Designing a minibinder against a plant macro domain

The target was a macro domain-containing protein from Mesangiospermae: MLCMNSTISLGVFLLAIHRAAGPELRAACYNVPEVQPGVRCPTGEARITPGFRLPASHVIHTVGPIYDVDSNPEASLRSAYSNSLRVAKENNIQYIAFTAISCGVYGYPYDEAATVAISTVREFANDFKEVHFVLFSDDIYNVWLNKANELLQN

The starting binder had 88 residues: DEYEVEELSDEEILELLRKGSLKFRLTYKDENGIKYSQPYFAFVTDNDNFIFITRYKETDPFMPNLSGNKEYKKFRKRLRRLLKKLKQ

This is the structural model for those sequences.
């Protein structure tokens, strides 16, 4: 069974993606090979499928850390972003959108997560025409804005 | 400061692009005439690429960054055109 980035807003966002994409997306996720019994995408790794009925051409599935459980949550979160970007680049994707990985139930502190996300995306700035962070609350949006002003304006 | 796209001339956008970031808002209507407004913050990278930070509400009809939203596509074309002008 593919755990399709079950770490990110699993209830609402993941269901919305599957509803909009149609049943083909779930079927494609089940066809992702297991790397060990029951695990198709380890924490910090990324996998790609078509977007099917979504307006996006592809969906990149990644698993972020559970902050209080992961032995090195910063490294795991950084890997989730960098491996997603690497997979996107390998598939000639020039326009990519992220949510705030691990910032929901997985408990990653917003300021720390924004630092990892924005610094990682900056390392890939040459590879993508547009990278979007799409934030679902005012609180996390303001944190991402403040961090981006800090890290992206010299 | 945050700007409505309609309030900005091309020269004003060029000046903001020279500073490396834009804070703006796109307004659009759904099929029932209900207005929606989405704030954007765009950062221009060293290679003239963009990093966007967007507030998305679940009541929005679709993700504007990835969707067929005409207003976003129109503004993106305008930004790209103006960015090329800065390189001249």
């Amino acid at each position: 069974m593919l755990c399709m980035n079950s770490t990110i807003s699993l209830g609402v966002f993941l269901l919305a993606i599957h509803r909009a994409a149609g049943p083909e997306l779930r079927a494609a996720c089940y066809n992702v090979p297991e790397v060990q019994p029951g695990v198709r995408c380890p924490t910090g790794e990324a996998r790609i499928t078509p977007g099917f009925r979504l307006p996006a051409s592809h969906v990149i599935h990644t698993v972020g850390p559970i902050y209080d459980v992961d032995s090195n949550p910063e490294a795991s979160l950084r890997s989730a972003y960098s491996n997603s970007l690497r997979v996107a680049k390998e598939n000639n994707i020039q326009y990519i959108a992220f949510t705030a990985i691990s910032c929901g139930v997985y408990g990653y502190p917003y300021d720390e997560a924004a630092t990892v996300a924005i610094s990682t995306v900056r390392e890939f700035a040459n590879d993508f025409k547009e990278v979007h962070f799409v934030l679902f609350s005012d609180d996390i949006y303001n944190v991402w804005l403040n961090k981006a002003n800090e890290l992206l304006q010299n | 400061d945050e700007y409505e796209v309609e309030e900005l001339s091309d020269e004003e956008i060029l000046e903001l692009l020279r500073k490396g970031s834009l804070k703006f808002r796109l307004t659009y209507k759904d099929e029932n005439g209900i207005k929606y407004s989405q704030p954007y913050f765009a950062f221009v990278t060293d290679n003239d690429n963009f990093i966007f930070i967007t507030r998305y509400k679940e009541t929005d009809p679709f993700m504007p960054n990835l969707s067929g939203n005409k207003e976003y596509k129109k503004f993106r074309k305008r930004l790209r055109r103006l960015l090329k002008k800065l390189k001249q």

The site was an exposed edge of the target's sheet, flanked by helices. The binder's third strand paired with it through backbone hydrogen bonds, from target Lys129 to Leu135. On one face, binder Phe43, Ile51 and Ile53 met a largely hydrophobic surface that included target Phe133, Tyr141, Leu145 and Leu152. On the other, the binder's second helix and the loop before it approached target Glu130 and His132. All structures and binding outcomes here are computational predictions, with no experimental measurement behind them. Each trial introduced mutations into the template, meaning the best design so far.

Trial 1. Phe43→Trp + Ile53→Thr scored level with the starting design, which stayed the template. On the binder's second strand, Phe43 had rested against target Ala148, Asn149, Leu152 and Gln153, whereas Trp reached only Leu152. The smaller Thr53 kept target Tyr141 and Trp144 but gave up Phe133, Leu145 and Ala148. The contacts did not explain why these losses cost so little.

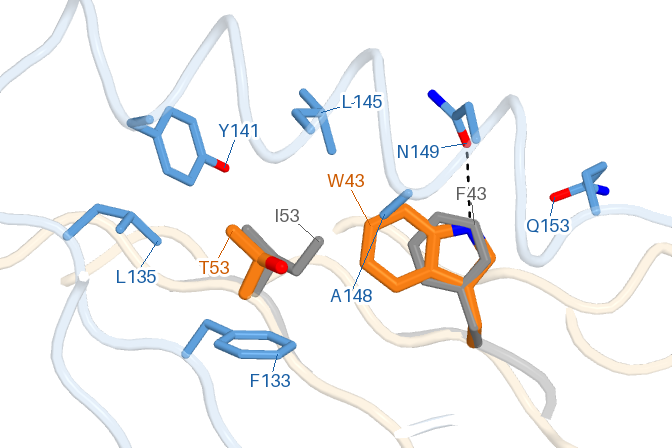
Binder Ile53→Thr and Phe43→Trp near target Phe133, Tyr141, Leu145 and Asn149, with old side chains gray, new ones orange and target residues blue. Here and below, any dashes link polar atoms that lie close in one sampled model; the text counts only contacts that most of the models share.

Trial 2. With Phe52→His + Tyr56→Asn, computed binding was essentially unchanged, and neither mutation was kept. His52 still lay against target Glu130 and His132, and Asn56 against Val134 and Phe136. Both retained their backbone hydrogen bonds, so these positions on the pairing strand appeared to tolerate smaller, more polar side chains.

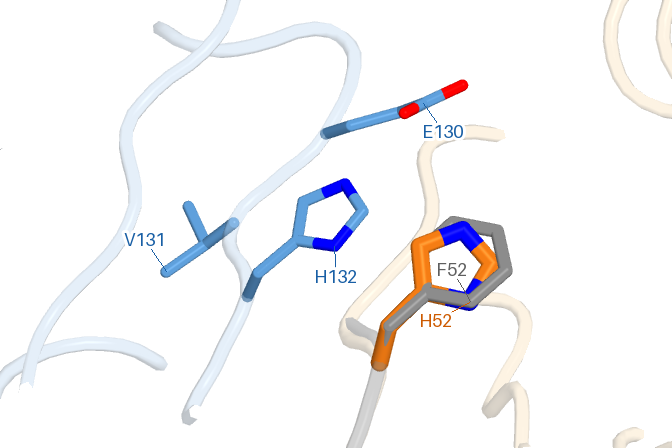
Binder Phe52→His beside target Glu130, Val131 and His132.

Trial 3. Phe43→Tyr + Met63→Ile scored about the same as the template and was set aside. Tyr43 hydrogen-bonded to the backbone of target Leu152 but left Ala148, Asn149 and Gln153, perhaps an even trade. In the binder's loop, Ile63 touched target Phe13 as Met had.

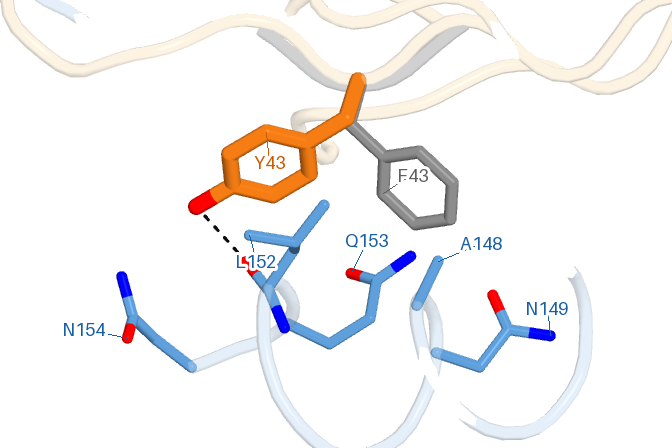
Binder Phe43→Tyr near target Ala148, Asn149, Leu152 and Gln153.

Trial 4. Arg55→Glu + Tyr56→Asn made no real difference to computed binding, so the template stood. Glu55 exchanged a salt bridge with target Asp138 for a hydrogen bond to its backbone, bringing like charges close together. Asn56 lost its side-chain contacts with target Val134 and Phe136. Binder Lys57, however, now formed a salt bridge with Asp138, which may have compensated.

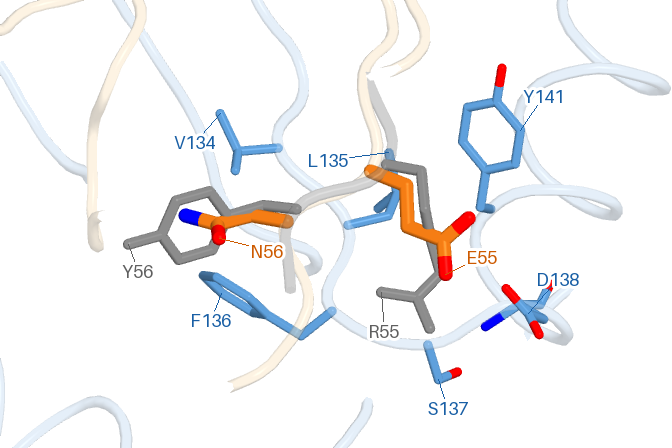
Binder Arg55→Glu and Tyr56→Asn along target Val134, Phe136, Asp138 and Tyr141.

Trial 5. Thr54→His + Met63→Ile scored above the template and replaced it. Thr54 had contributed only backbone pairing with target Phe133 and Leu135. His kept that pairing, leaned against target His132 and Val134, and hydrogen-bonded to His132, which binder Tyr72 released. Ile63 moved from target Phe13 to Val134. Since Ile63 had brought no gain in trial 3, His54 was the likelier cause, though it was not tested alone.

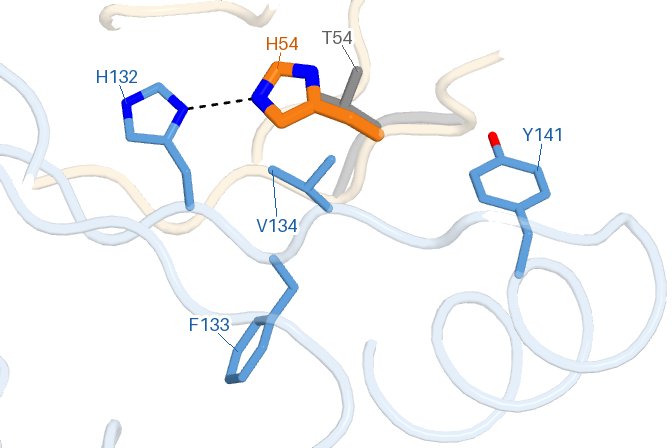
Binder Thr54→His opposite target His132, Phe133 and Val134.

Trial 6. Computed binding went down with Phe43→Tyr + Ser67→Ala, and the pair was dropped. In the new template, Phe43 also reached target Leu145. Tyr gained a hydrogen bond to Asn149 but lost Leu145 and Gln153, while binder Ile53 slipped off Ala148. In the loop, Ala67 gave up Ser's faint contact with target Pro55. Poorer hydrophobic packing was a plausible cause, although Tyr43 had been tolerated earlier.

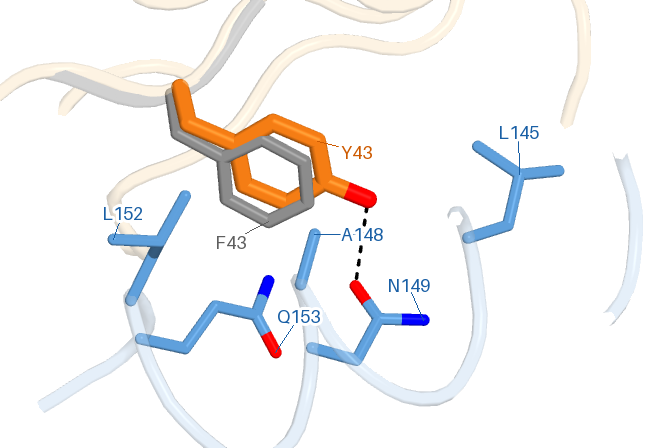
Binder Phe43→Tyr beside target Leu145, Asn149 and Gln153.

Trial 7. Arg55→Lys + Thr59→Pro scored below the template and was discarded. Lys preserved the salt bridge to target Asp138 and the contacts with Ser137 and Tyr141. Neither Thr nor Pro at loop position 59 touched the target consistently. Proline may have constrained the loop unfavorably, but the contacts offered no explanation.

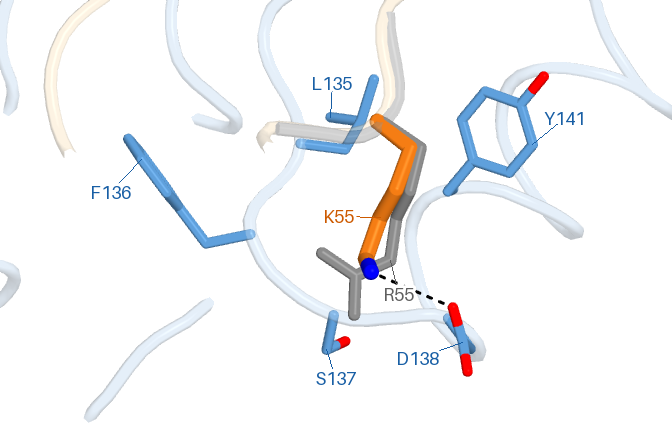
Binder Arg55→Lys near target Ser137, Asp138 and Tyr141.

Trial 8. For Ile51→Val + His54→Val, computed binding fell, leaving the template in place. Val51, a methyl group shorter, still met target Phe133 and Leu152 but no longer reached Val121. Val54 kept the backbone pairing while losing the side-chain contacts with target His132 and Val134. Binder Tyr72 recovered its hydrogen bond to His132, apparently without making up for these losses.

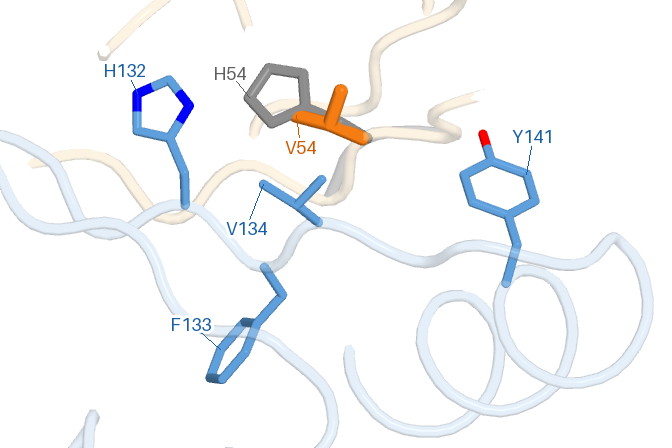
Binder His54→Val opposite target His132, Phe133 and Val134.

Trial 9. Phe43→Leu + Arg80→Gln scored far below the template and was rejected. Leu covered target Ala148 and Leu152 but left Leu145, Asn149 and Gln153. On the binder's second helix, Arg80 had hydrogen-bonded to the backbone of target Lys129, whereas the shorter, neutral Gln made no lasting contact. Both faces of the interface were thinned at once, and either could have driven the drop.

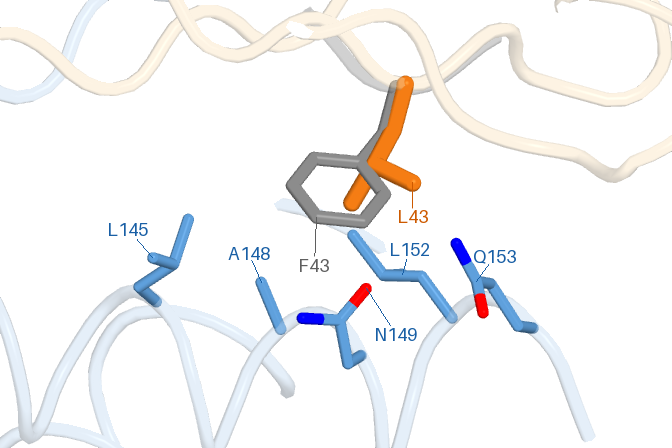
Binder Phe43→Leu near target Leu145, Ala148 and Leu152.

Trial 10. His54→Leu + Tyr72→Thr lowered computed binding and was not carried forward. Leu54 still touched target Val134 but could not hydrogen-bond to His132 through its side chain. On the second helix, Thr72 lost Tyr's hydrogen bond and packing with target Glu130. Together with trial 8, this suggested that a greasy side chain at 54 was a poor substitute for a polar one.

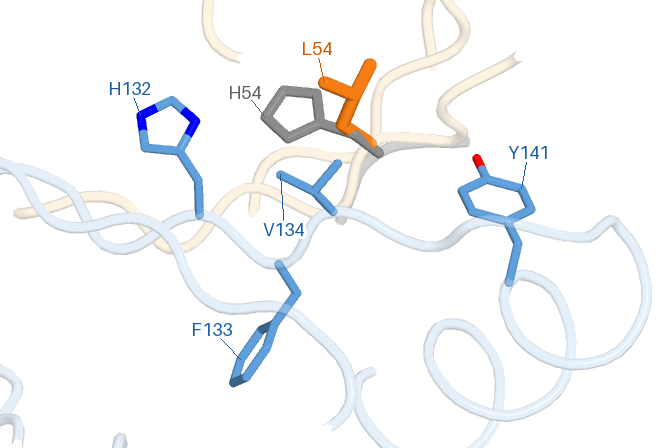
Binder His54→Leu across from target His132 and Val134.

Trial 11. Phe43→Trp + Leu66→Phe came in below the template, which was retained. Like Tyr in trial 6, Trp43 hydrogen-bonded to target Asn149 while losing Leu145 and Gln153, and binder Ile53 again left Ala148. In the loop, Leu66 had touched target Ala56, but Phe turned toward His132. The added bulk may have disturbed the fit at either position.

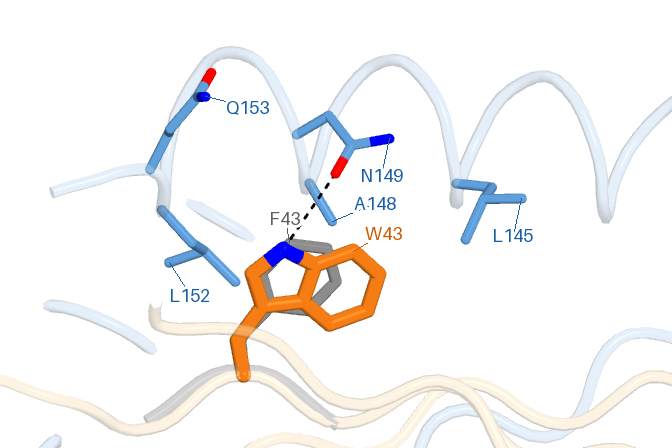
Binder Phe43→Trp beside target Leu145, Ala148 and Asn149.

Trial 12. Computed binding went down sharply with Phe50→Met + Ile53→Glu, and both were abandoned. Met50 preserved the backbone bonds to target Lys129 and Val131. Glu53 kept target Phe133 and Trp144 and hydrogen-bonded to the backbone of Leu145, but lost the packing against Tyr141, Leu145 and Ala148, and the binder shifted position. Neutral Thr had been tolerated here, so the likely problem was a charge in a hydrophobic pocket.

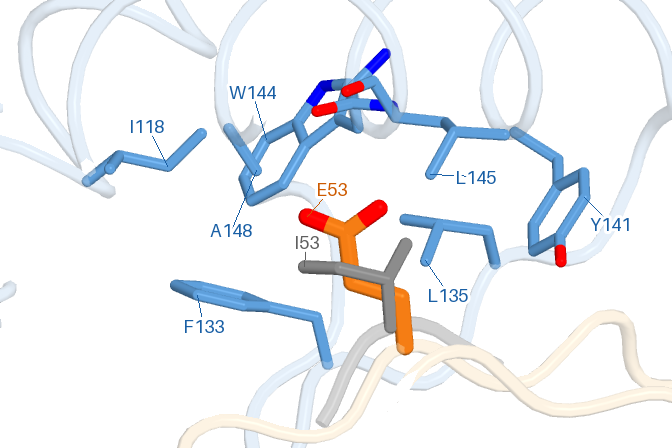
Binder Ile53→Glu among target Phe133, Tyr141, Trp144 and Leu145.

Trial 13. Phe50→Tyr + Leu66→Phe scored below the template and went no further. Tyr50 maintained the strand pairing and added a contact with target Glu130. Phe66 again traded target Ala56 for His132. Its presence in both this decline and that of trial 11 made it the more likely culprit, without proving it.

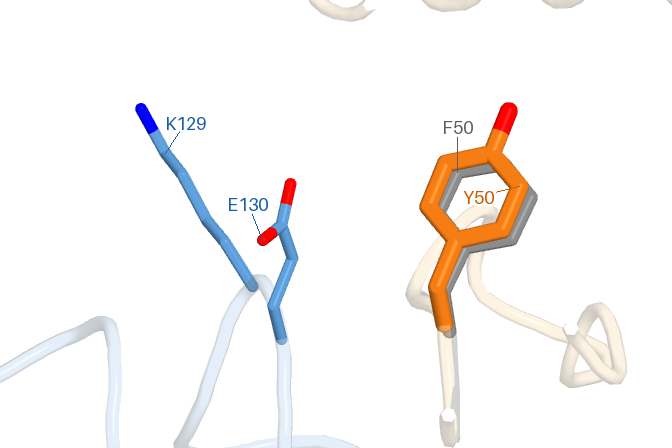
Binder Phe50→Tyr next to target Lys129 and Glu130.

Trial 14. With Phe43→Thr + Arg55→Tyr, computed binding went down and the template was unchanged. The small Thr43 touched only target Leu152, and binder Ile53 lost Leu145 and Ala148. Tyr55 gained target Phe136 but forfeited the salt bridge to Asp138. That bridge had been dispensable when Lys57 stepped in during trial 4, but no replacement appeared here, so both mutations may have contributed.

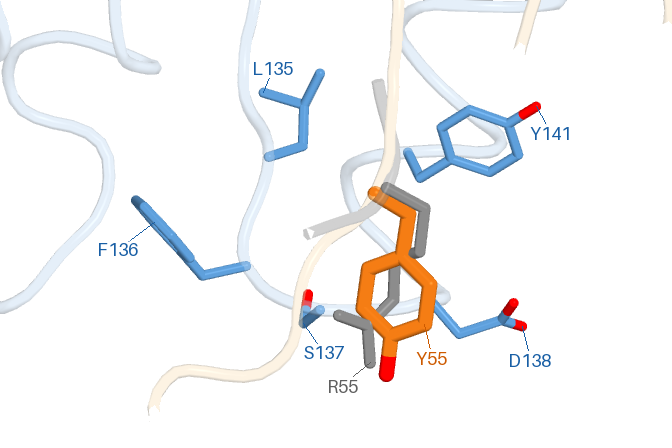
Binder Arg55→Tyr near target Phe136, Asp138 and Tyr141.

Trial 15. His54→Glu + Asn65→Val raised computed binding and became the template. Glu54 left target Val134 but kept the backbone pairing and the hydrogen bond to His132, for which a carboxylate is a natural partner. Val65 lay against His132 as Asn had, while binder Glu58 and Pro61 newly met target Phe136. The gain may have come from a better hydrogen bond or a better-seated loop, and could not be assigned to either mutation.

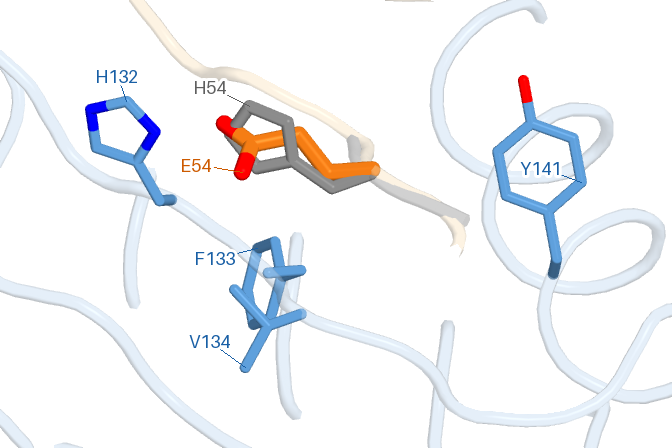
Binder His54→Glu opposite target His132, Phe133 and Val134.

Trial 16. Phe43→Tyr + Tyr56→Ala scored far below the template and was not adopted. No reliable binding arrangement was predicted, so the new contacts were unknown. Ala removed the ring that had covered target Val134 and Phe136, and Tyr altered the side chain facing Leu145 and Leu152. Asn56 had been tolerated on the starting design, so loss of the ring alone was an incomplete explanation.

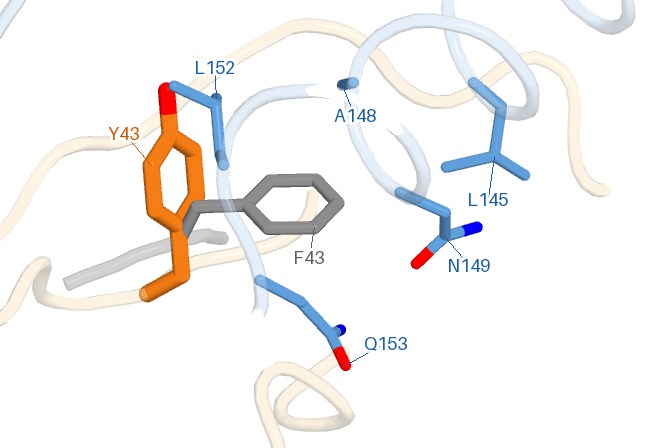
Binder Phe43→Tyr near target Leu145, Asn149 and Leu152, with the variant overlaid on the earlier design's pose.

The best design came from trial 15 and carried Thr54→Glu + Met63→Ile + Asn65→Val relative to the start. It scored far above the starting design, with a confidently predicted interface.

Its sequence was: DEYEVEELSDEEILELLRKGSLKFRLTYKDENGIKYSQPYFAFVTDNDNFIFIERYKETDPFIPVLSGNKEYKKFRKRLRRLLKKLKQ

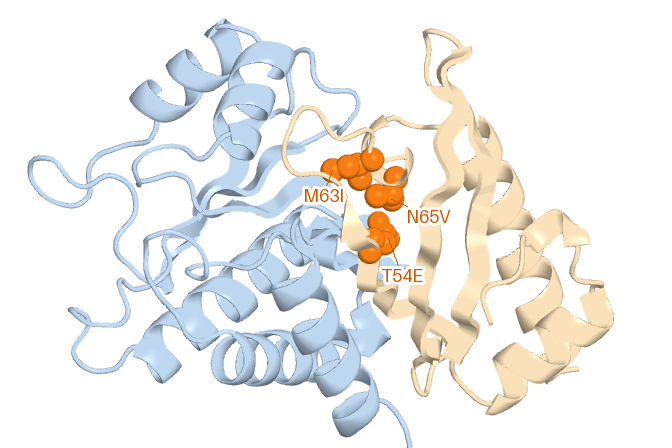
The final complex, with the target pale blue, the binder pale orange and side chains that differ from the start shown as orange spheres.

For this target, the predictions favored a binder strand, residues 50 to 56, paired with the sheet edge from Lys129 to Leu135. On the hydrophobic face, they favored Phe43 against target Leu145 and Leu152, Ile51 reaching Val121, and Ile53 among Phe133, Tyr141 and Trp144. On the other face, the clearest preference was for a side chain at binder position 54 able to hydrogen-bond to target His132, either His or Glu. The best design also had Ile63 and Val65 in its loop, Tyr56 over target Phe136, Arg55 bridging to Asp138, and Tyr72, Arg76 and Arg80 engaging Glu130 and the Lys129 backbone.

The predictions argued against a charge at binder position 53, a purely hydrophobic residue at 54, Phe at 66 and smaller side chains at 43, where even Tyr and Trp never came with a gain. Designs that cut back Tyr56 to Ala or shortened Tyr72 or Arg80 also scored lower. Because mutations always came in pairs, each of these preferences remained an inference.